User: The target is a YcfA family protein: MPDHKIRPVSWNGLVRGLRNFGFEGPYSGGKHPFMIRDDLVLTVPNPHTKEIGVDLLMRILKQAGISREEWVLSEER
The starting antibody Fv is: VH: EVQLVESGAEVVKPGASVKMSCKASGYTYTIDVAHWIKQTPGQGLEWIGAIDIDDGDTSYTQKFKVKATLTSDKSSSTAYMQLSSLTSEDSAVYFCARRFISTTGISTYWGQGTSVTVSS VL: DIVMTQSPASLTVSLGQRATISCRASKSPSGGWTESVHWYQQRPGQPPKLLIYLAYRLDSGVPARFNGSGSGTDFTLNIHPVEEEDAATYYCQHISDTSSTFGSGTKLEIK

Co-folded model of the target and the binder:
């Protein structure tokens, strides 16, 4: 397998990646945008001017039920 | 189970102010936004504004920016709306609708409405 | 602000037939956003009740004869088959991060 290292992403990159895992959105939700898959609602903060760092990304992926490996593989295609 | 209680009916004189409340209980959420909606008898729904219960952030329709003031008390999960300088045009039912977003879904609950009658 | 144009203003449908209600947003969402459109039922003397959220998702306990669809600017609520308890006024709602707008409403009568 290629490099499994997780990297920072843009908000648009996060949104596109999450759509690959079946999430719909983003939708307006008050404080932060959210995306939804079935009944699972995921807050996806938009930093506007900077990337989403690895720490925040890993928290989002954990809430989404997406492993580091699944995410990295989805990014390689 | 979610319970949403709006404050009772008000009969007030022109020029007065009124403050109504909307208390929610029985839920777990990530986001809780209170929306306020005006309905005059036989008419449609008119959005006034909304407040995020947790941080007090508000938004209003331009028409209501002066008329209405939204506040919240996070500890009691209560949203408030004050209407000022009341006229007969303000006589209506005012609904509170709470939009709850949690990791397990999205829900919207409407209160029974607060009737305001502005009478000389 | 977004204007939601709802049609028709009223309709009469025979029991068991299909009722179709339309809403059109004055503009599409920009910046990769997805439209946040919801549908409500209001029976006389009652507060509105959520039927459909996020264009097509049924709220808990809502019968499957209610169906929401649409994207971009055009959204539709279908009721099939129509039952007597469906006599009510129906509203669409658009929610953005800064504002919200309701459609003007559609009164459904059953004959």
């Amino acid at each position: 397998m290629p490099d499994h290292k997780i990297r920072p992403v843009s908000w648009n990159g996060l949104v596109r990646g999450l759509r690959n895992f079946g999430f719909e959105g983003p939708y307006s939700g008050g404080k932060h945008p959210f995306m939804i898959r079935d009944d699972l609602v995921l807050t996806v903060p938009n930093p506007h001017t900077k990337e989403i760092g690895v720490d925040l990304l890993m928290r989002i992926l954990k809430q989404a039920g997406i492993s580091r490996e699944e995410w990295v593989l989805s990014e390689e295609r | 189970e979610v319970q949403l209680v709006e404050s009772g009916a008000e009969v007030v004189k022109p020029g007065a102010s009124v403050k109504m409340s909307c208390k929610a209980s029985g839920y777990t959420y990530t986001i809780d936004v209170a929306h306020w909606i005006k309905q005059t008898p036989g008419q449609g729904l008119e959005w006034i504004g909304a407040i995020d219960i947790d941080d007090g952030d508000t938004s209003y329709t331009q028409k209501f920016k002066v008329k209405a003031t939204l506040t919240s008390d996070k500890s009691s999960s209560t949203a408030y709306m004050q209407l000022s300088s009341l006229t007969s045009e303000d006589s209506a039912v005012y609904f509170c609708a709470r939009r709850f977003i949690s990791t397990t879904g999205i829900s919207t609950y409407w209160g029974q409405g607060t009737s305001v009658t502005v009478s000389s | 602000d977004i204007v939601m144009t709802q049609s028709p203003a009223s309709l009469t449908v025979s029991l068991g037939q299909r009722a179709t209600i339309s809403c059109r947003a004055s503009k599409s969402p920009s910046g990769g956003w997805t439209e946040s459109v919801h549908w409500y039922q209001q029976r006389p003397g009652q507060p509105p009740k959520l039927l459909i959220y996020l264009a097509y998702r049924l709220d808990s306990g809502v019968p499957a004869r209610f169906n929401g669809s649409g994207s971009g600017t055009d959204f539709t609520l279908n009721i099939h088959p129509v039952e007597e308890e469906d006599a009510a006024t129906y509203y669409c709602q658009h929610i953005s991060d800064t504002s919200s707008t309701f459609g003007s409403g559609t009164k459904l009568e059953i004959k």
Where do they meet?

Expert: With each chain numbered sequentially, the light chain covers target loop residues E24 to S28 and reaches I36. Heavy CDR-H3 lies against target strand residues F34 and V41, while CDR-H2 meets K31. Every structure and outcome here is a computed estimate, not a measurement.

User: Heavy T103 hydrogen-bonds backbone to backbone with target V41, and light W33 rests on target P26, Y27, S28 and P33. With T103->S and W33->F, would predicted binding be poorer?

Expert: No, better, so this mutant becomes the baseline. S103 keeps the bond, and F33 adds target W11 to the old contacts. The smaller ring may fit better, though either mutation could be responsible.

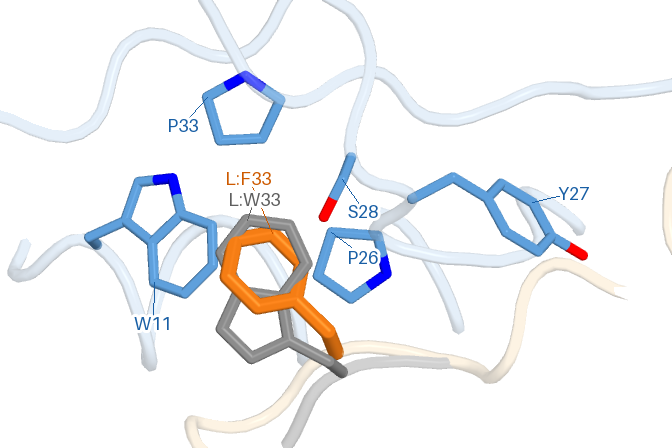
Light W33->F beside target W11, P26, Y27, S28 and P33, with old side chains gray, new ones orange and target residues blue. In every panel, a dashed line is a polar contact in that particular model; a bond that most other predictions lack is treated as absent in the text.

User: Light F33 occupies that patch, and light L54 contacts target Y27 and I36. Is F33->Y with L54->E predicted to bind less or more avidly?

Expert: Far less avidly, and no reliable pose emerges. Putting a charge against nonpolar side chains makes E54 the likelier culprit, but the pair leaves that open.

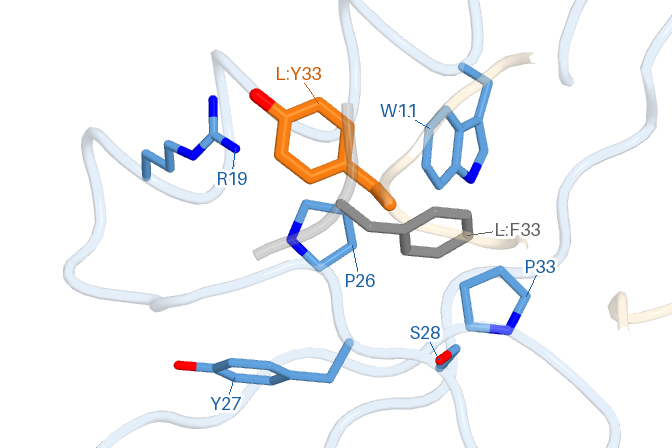
Light F33->Y with target W11, R19, P26, Y27, S28 and P33.

User: Light G32 grazes target R19 and P26. Is G32->A a stronger or weaker binder in the model?

Expert: Neither, so the baseline stays. A32 reaches target W11 while heavy I101 loses target G29, perhaps an even trade.

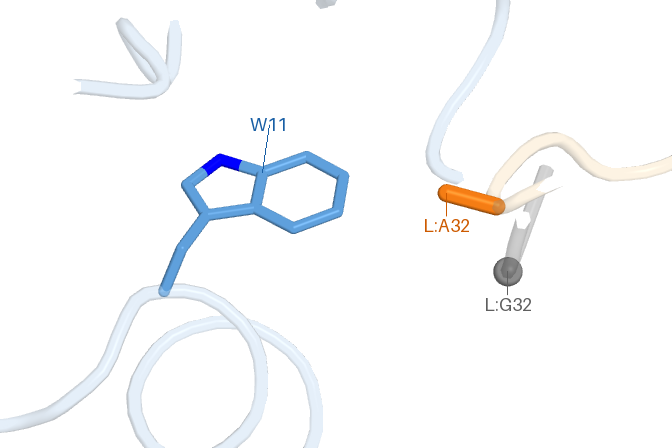
Light G32->A with target W11.

User: Heavy D55 forms a salt bridge with target K31. Light R57 forms one with target E24, contacts I36 and hydrogen-bonds to the D38 backbone. Suppose D55->Q and R57->Q were present: would modelled binding suffer?

Expert: Yes, greatly, with no dependable pose. Neutral glutamines cannot form salt bridges, which probably explains it, though the two losses cannot be weighed separately.

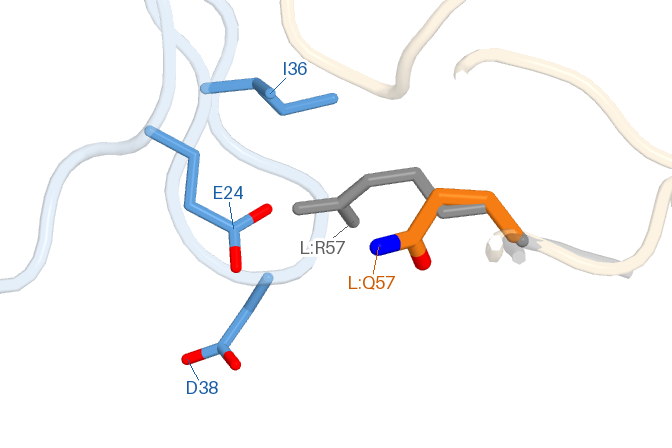
Light R57->Q laid onto the baseline's pose, with target E24, I36 and D38.

User: Heavy I31 skims target G29. Light T34 lies against target G25 and Y27 and hydrogen-bonds to the G25 and P26 backbones. Is I31->D with T34->V expected to bind less or more avidly?

Expert: More avidly, and both mutations carry forward. V34 loses the G25 hydrogen bond but keeps the packing and the backbone bond to P26. D31 brushes target G30 and K31. Valine may suit the Y27 ring, or aspartate the nearby positive charge.

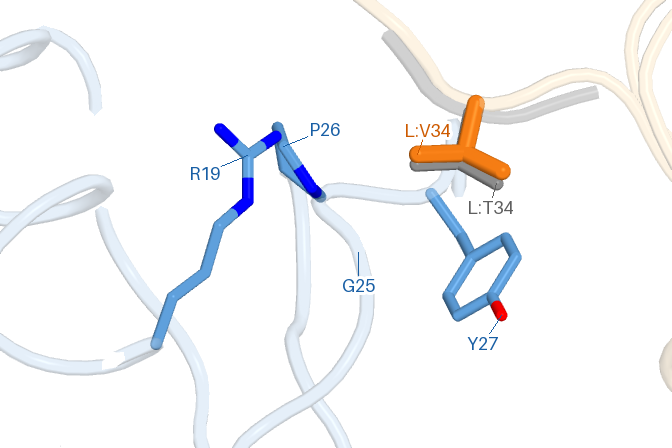
Light T34->V with target R19, G25, P26 and Y27.

User: Heavy S103 bonds to the target V41 backbone, and light L54 sits on target Y27 and I36. Which describes the prediction for S103->K with L54->I, stronger or weaker?

Expert: Weaker. K103 loses the bond and only skims target D39, L40 and V41. I54 keeps its partners and touches target F34, but light Y56 stops packing against target E24. New contacts from heavy D52 and I101 apparently cannot compensate, and either mutation may be at fault.

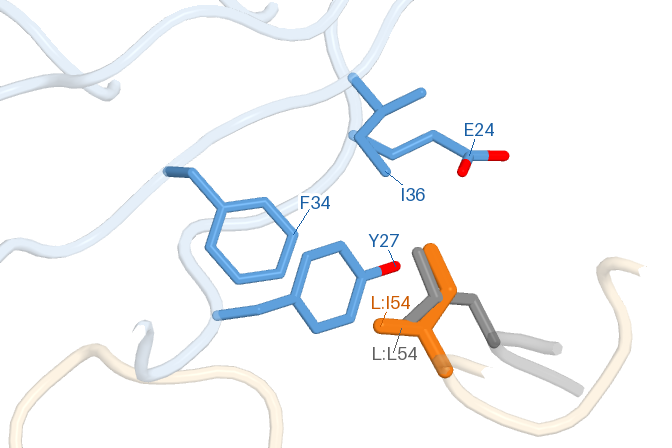
Light L54->I with target E24, Y27, F34 and I36.

User: Heavy R99 has no consistent target contact. Would R99->H make a poorer predicted binder?

Expert: No, about as good as before, so R99 stays. H99 also makes no lasting contact. Gains elsewhere, including heavy D55's salt bridge with target K31, bring no net benefit.

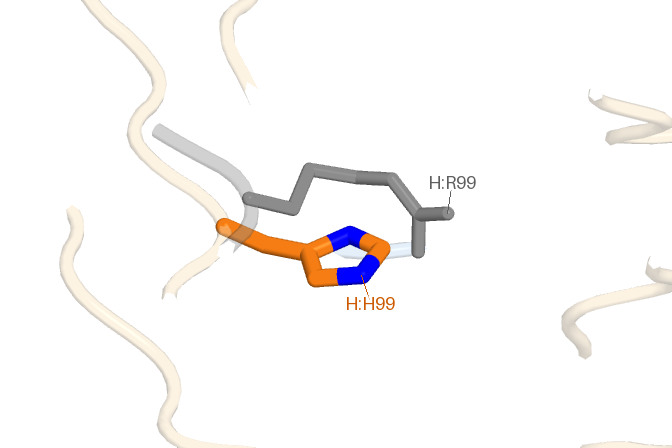
Heavy R99->H, with no target residue near enough to draw.

User: Light E35 also lacks a stable contact. Does the model have E35->M binding less or more avidly?

Expert: More avidly, making this the baseline. M35 only brushes target Y27, but the heavy D55 bridge to target K31 and the light F33 contact with target W11 return. Both also appear with R99->H, so contacts alone don't explain the gain. Removing a charge may help CDR-L1 settle.

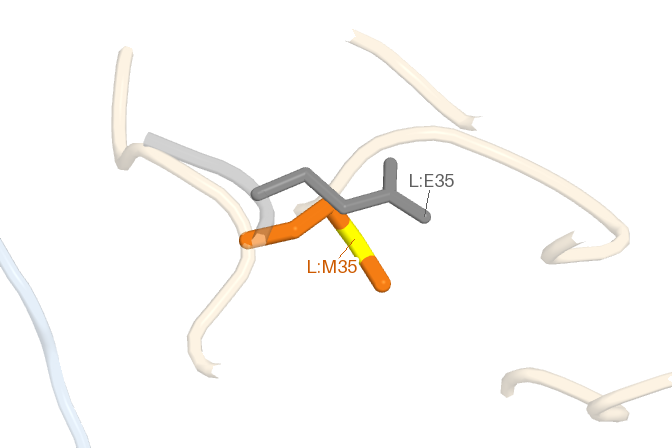
Light E35->M, with no target residue close enough to show.

User: Light F33 nestles among target W11, P26, Y27, S28 and P33. Is F33->D predicted to be stronger or weaker?

Expert: Much weaker. D33 retains only a glancing contact with target P26. A short, charged side chain presumably cannot cover these prolines and aromatic rings.

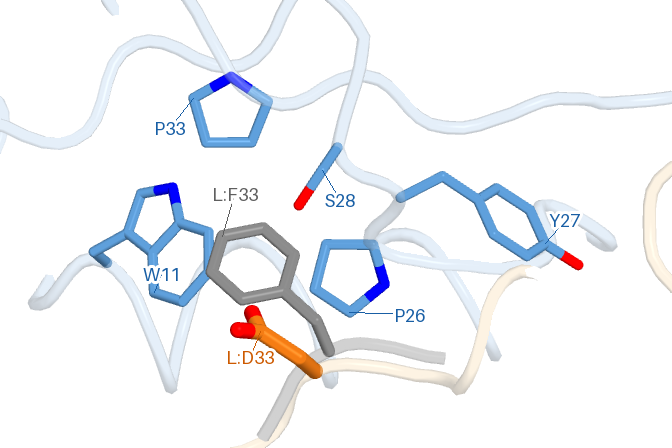
Light F33->D with target W11, P26, Y27, S28 and P33.

User: Heavy T104 just reaches target D39. Suppose T104->P were combined with light F33->I in that ring-rich patch. Would predicted binding be poorer?

Expert: No, about the same, and neither is kept. I33 holds the patch except for target W11, and P104 packs against target D39. Heavy S103 trades its backbone pairing with target V41 for another hydrogen bond there. Nonpolar bulk seems sufficient at light 33, unless P104 masks a loss.

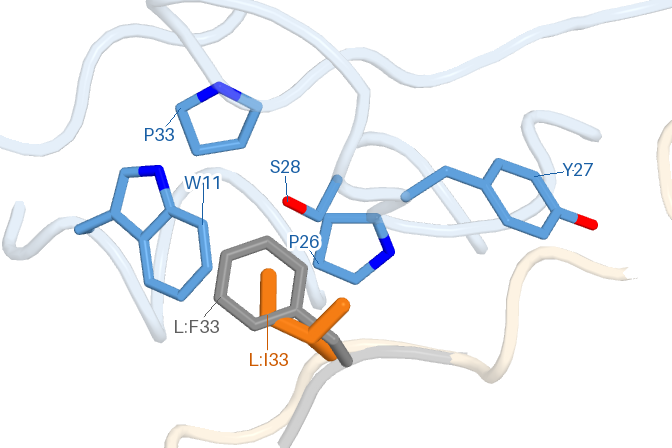
Light F33->I with target W11, P26, Y27, S28 and P33.

User: Heavy S103 pairs with the target V41 backbone, and light S36 grazes target Y27 and S28. Is S103->T with S36->A expected to bind less or more avidly?

Expert: Equally avidly, leaving the baseline unchanged. T103 keeps the bond, and A36 still grazes Y27. Serine and threonine look interchangeable here, hinting that light W33->F supplied the earlier gain.

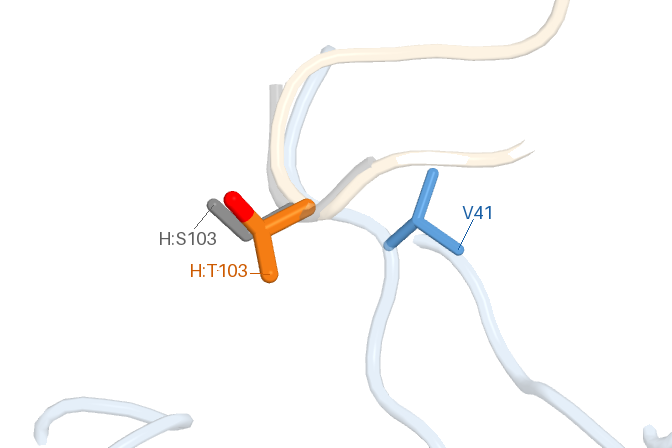
Heavy S103->T with target V41.

User: Light L54 now contacts target Y27, F34 and I36. Is L54->V a stronger or weaker predicted binder?

Expert: Weaker. V54 keeps those partners, but light Y56 loses its packing on target E24, as in the L54->I mutant. Valine and isoleucine both branch next to the backbone, which may shift CDR-L2.

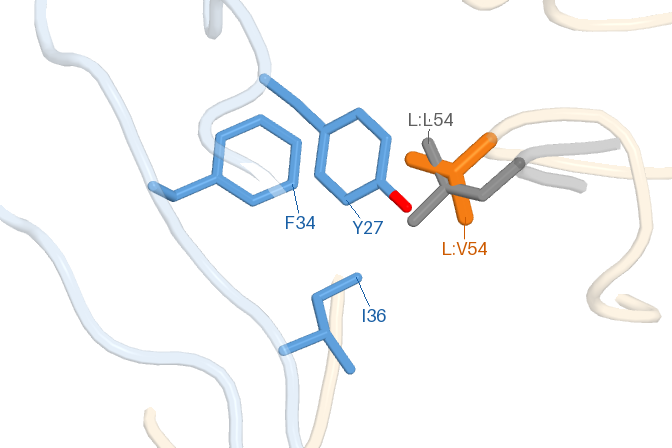
Light L54->V with target Y27, F34 and I36.

User: Heavy D52 has a salt bridge to target K31. Would D52->N worsen modelled binding?

Expert: No, it is about as good, and D52 stays. N52 only skims K31, while light D97 gains contact with target S28. The bridge seems dispensable, perhaps because heavy D55 also serves K31.

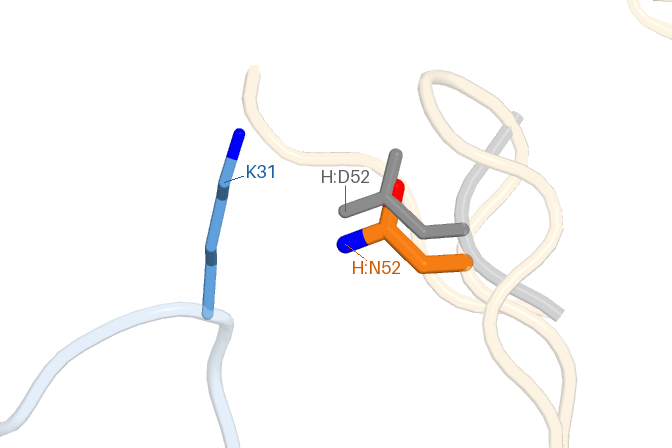
Heavy D52->N with target K31.

User: Light F33 covers the patch around target P26, and light S36 lightly touches target Y27 and S28. Is F33->Y with S36->G predicted to bind less or more avidly?

Expert: Equally avidly, so the baseline holds. Y33 keeps all of phenylalanine's contacts, and G36 brushes Y27. Tyrosine appears tolerated, which points further to light L54->E as the cause of the earlier collapse.

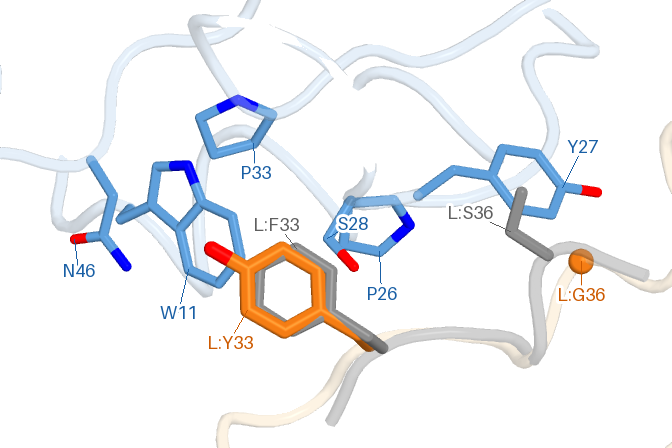
Light F33->Y and S36->G with target W11, P26, Y27, S28, P33 and N46.

User: With light F33 still on that patch, is F33->R stronger or weaker in the prediction?

Expert: Far weaker. R33 keeps target P26 and P33 and hydrogen-bonds to S28, as light D97 now does, but loses W11 and Y27. Polar bonds apparently cannot replace the nonpolar packing.

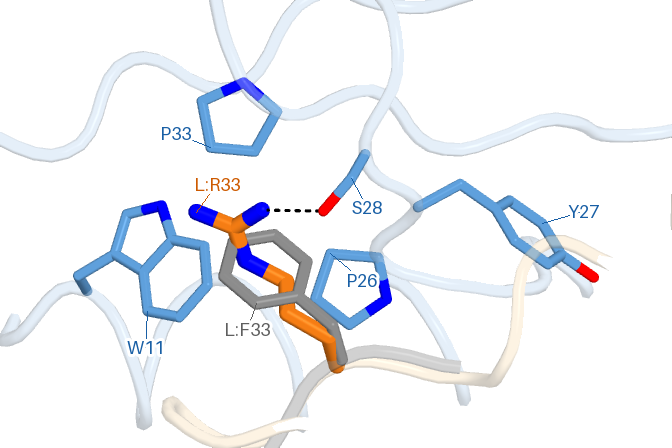
Light F33->R with target W11, P26, Y27, S28 and P33.

User: Which design is best overall?

Expert: The baseline carrying heavy I31->D and T103->S with light W33->F, T34->V and E35->M: VH: EVQLVESGAEVVKPGASVKMSCKASGYTYTDDVAHWIKQTPGQGLEWIGAIDIDDGDTSYTQKFKVKATLTSDKSSSTAYMQLSSLTSEDSAVYFCARRFISSTGISTYWGQGTSVTVSS VL: DIVMTQSPASLTVSLGQRATISCRASKSPSGGFVMSVHWYQQRPGQPPKLLIYLAYRLDSGVPARFNGSGSGTDFTLNIHPVEEEDAATYYCQHISDTSSTFGSGTKLEIK
It is predicted to bind far better than the start, with moderate confidence in the modelled interface.

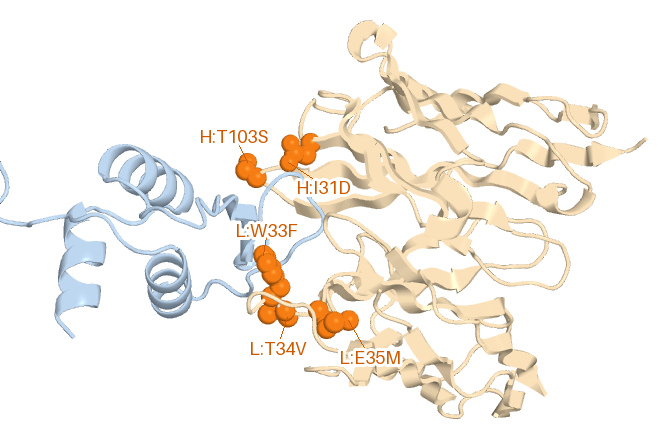
The final complex, target pale blue and binder pale orange, with side chains that differ from the start as orange spheres.

User: What does this target want from a binder?

Expert: The predictions favor nonpolar packing flanked by complementary charges. Light 33 needs an uncharged, bulky side chain against target P26, Y27 and P33: phenylalanine serves, and tyrosine or isoleucine appears tolerated. Light V34 packs beside it and bonds to the P26 backbone, while light 35 does better with methionine than glutamate. Light 54 prefers leucine against target Y27, F34 and I36, and heavy I106 also contacts F34.

At the edges, the models favor serine or threonine at heavy 103, pairing with the target V41 backbone, and light Y56 and R57 facing target E24. Heavy D55 faces target K31, and its charge and R57's should not be removed together. Avoid either charge at light 33, and glutamate or branching next to the backbone at light 54.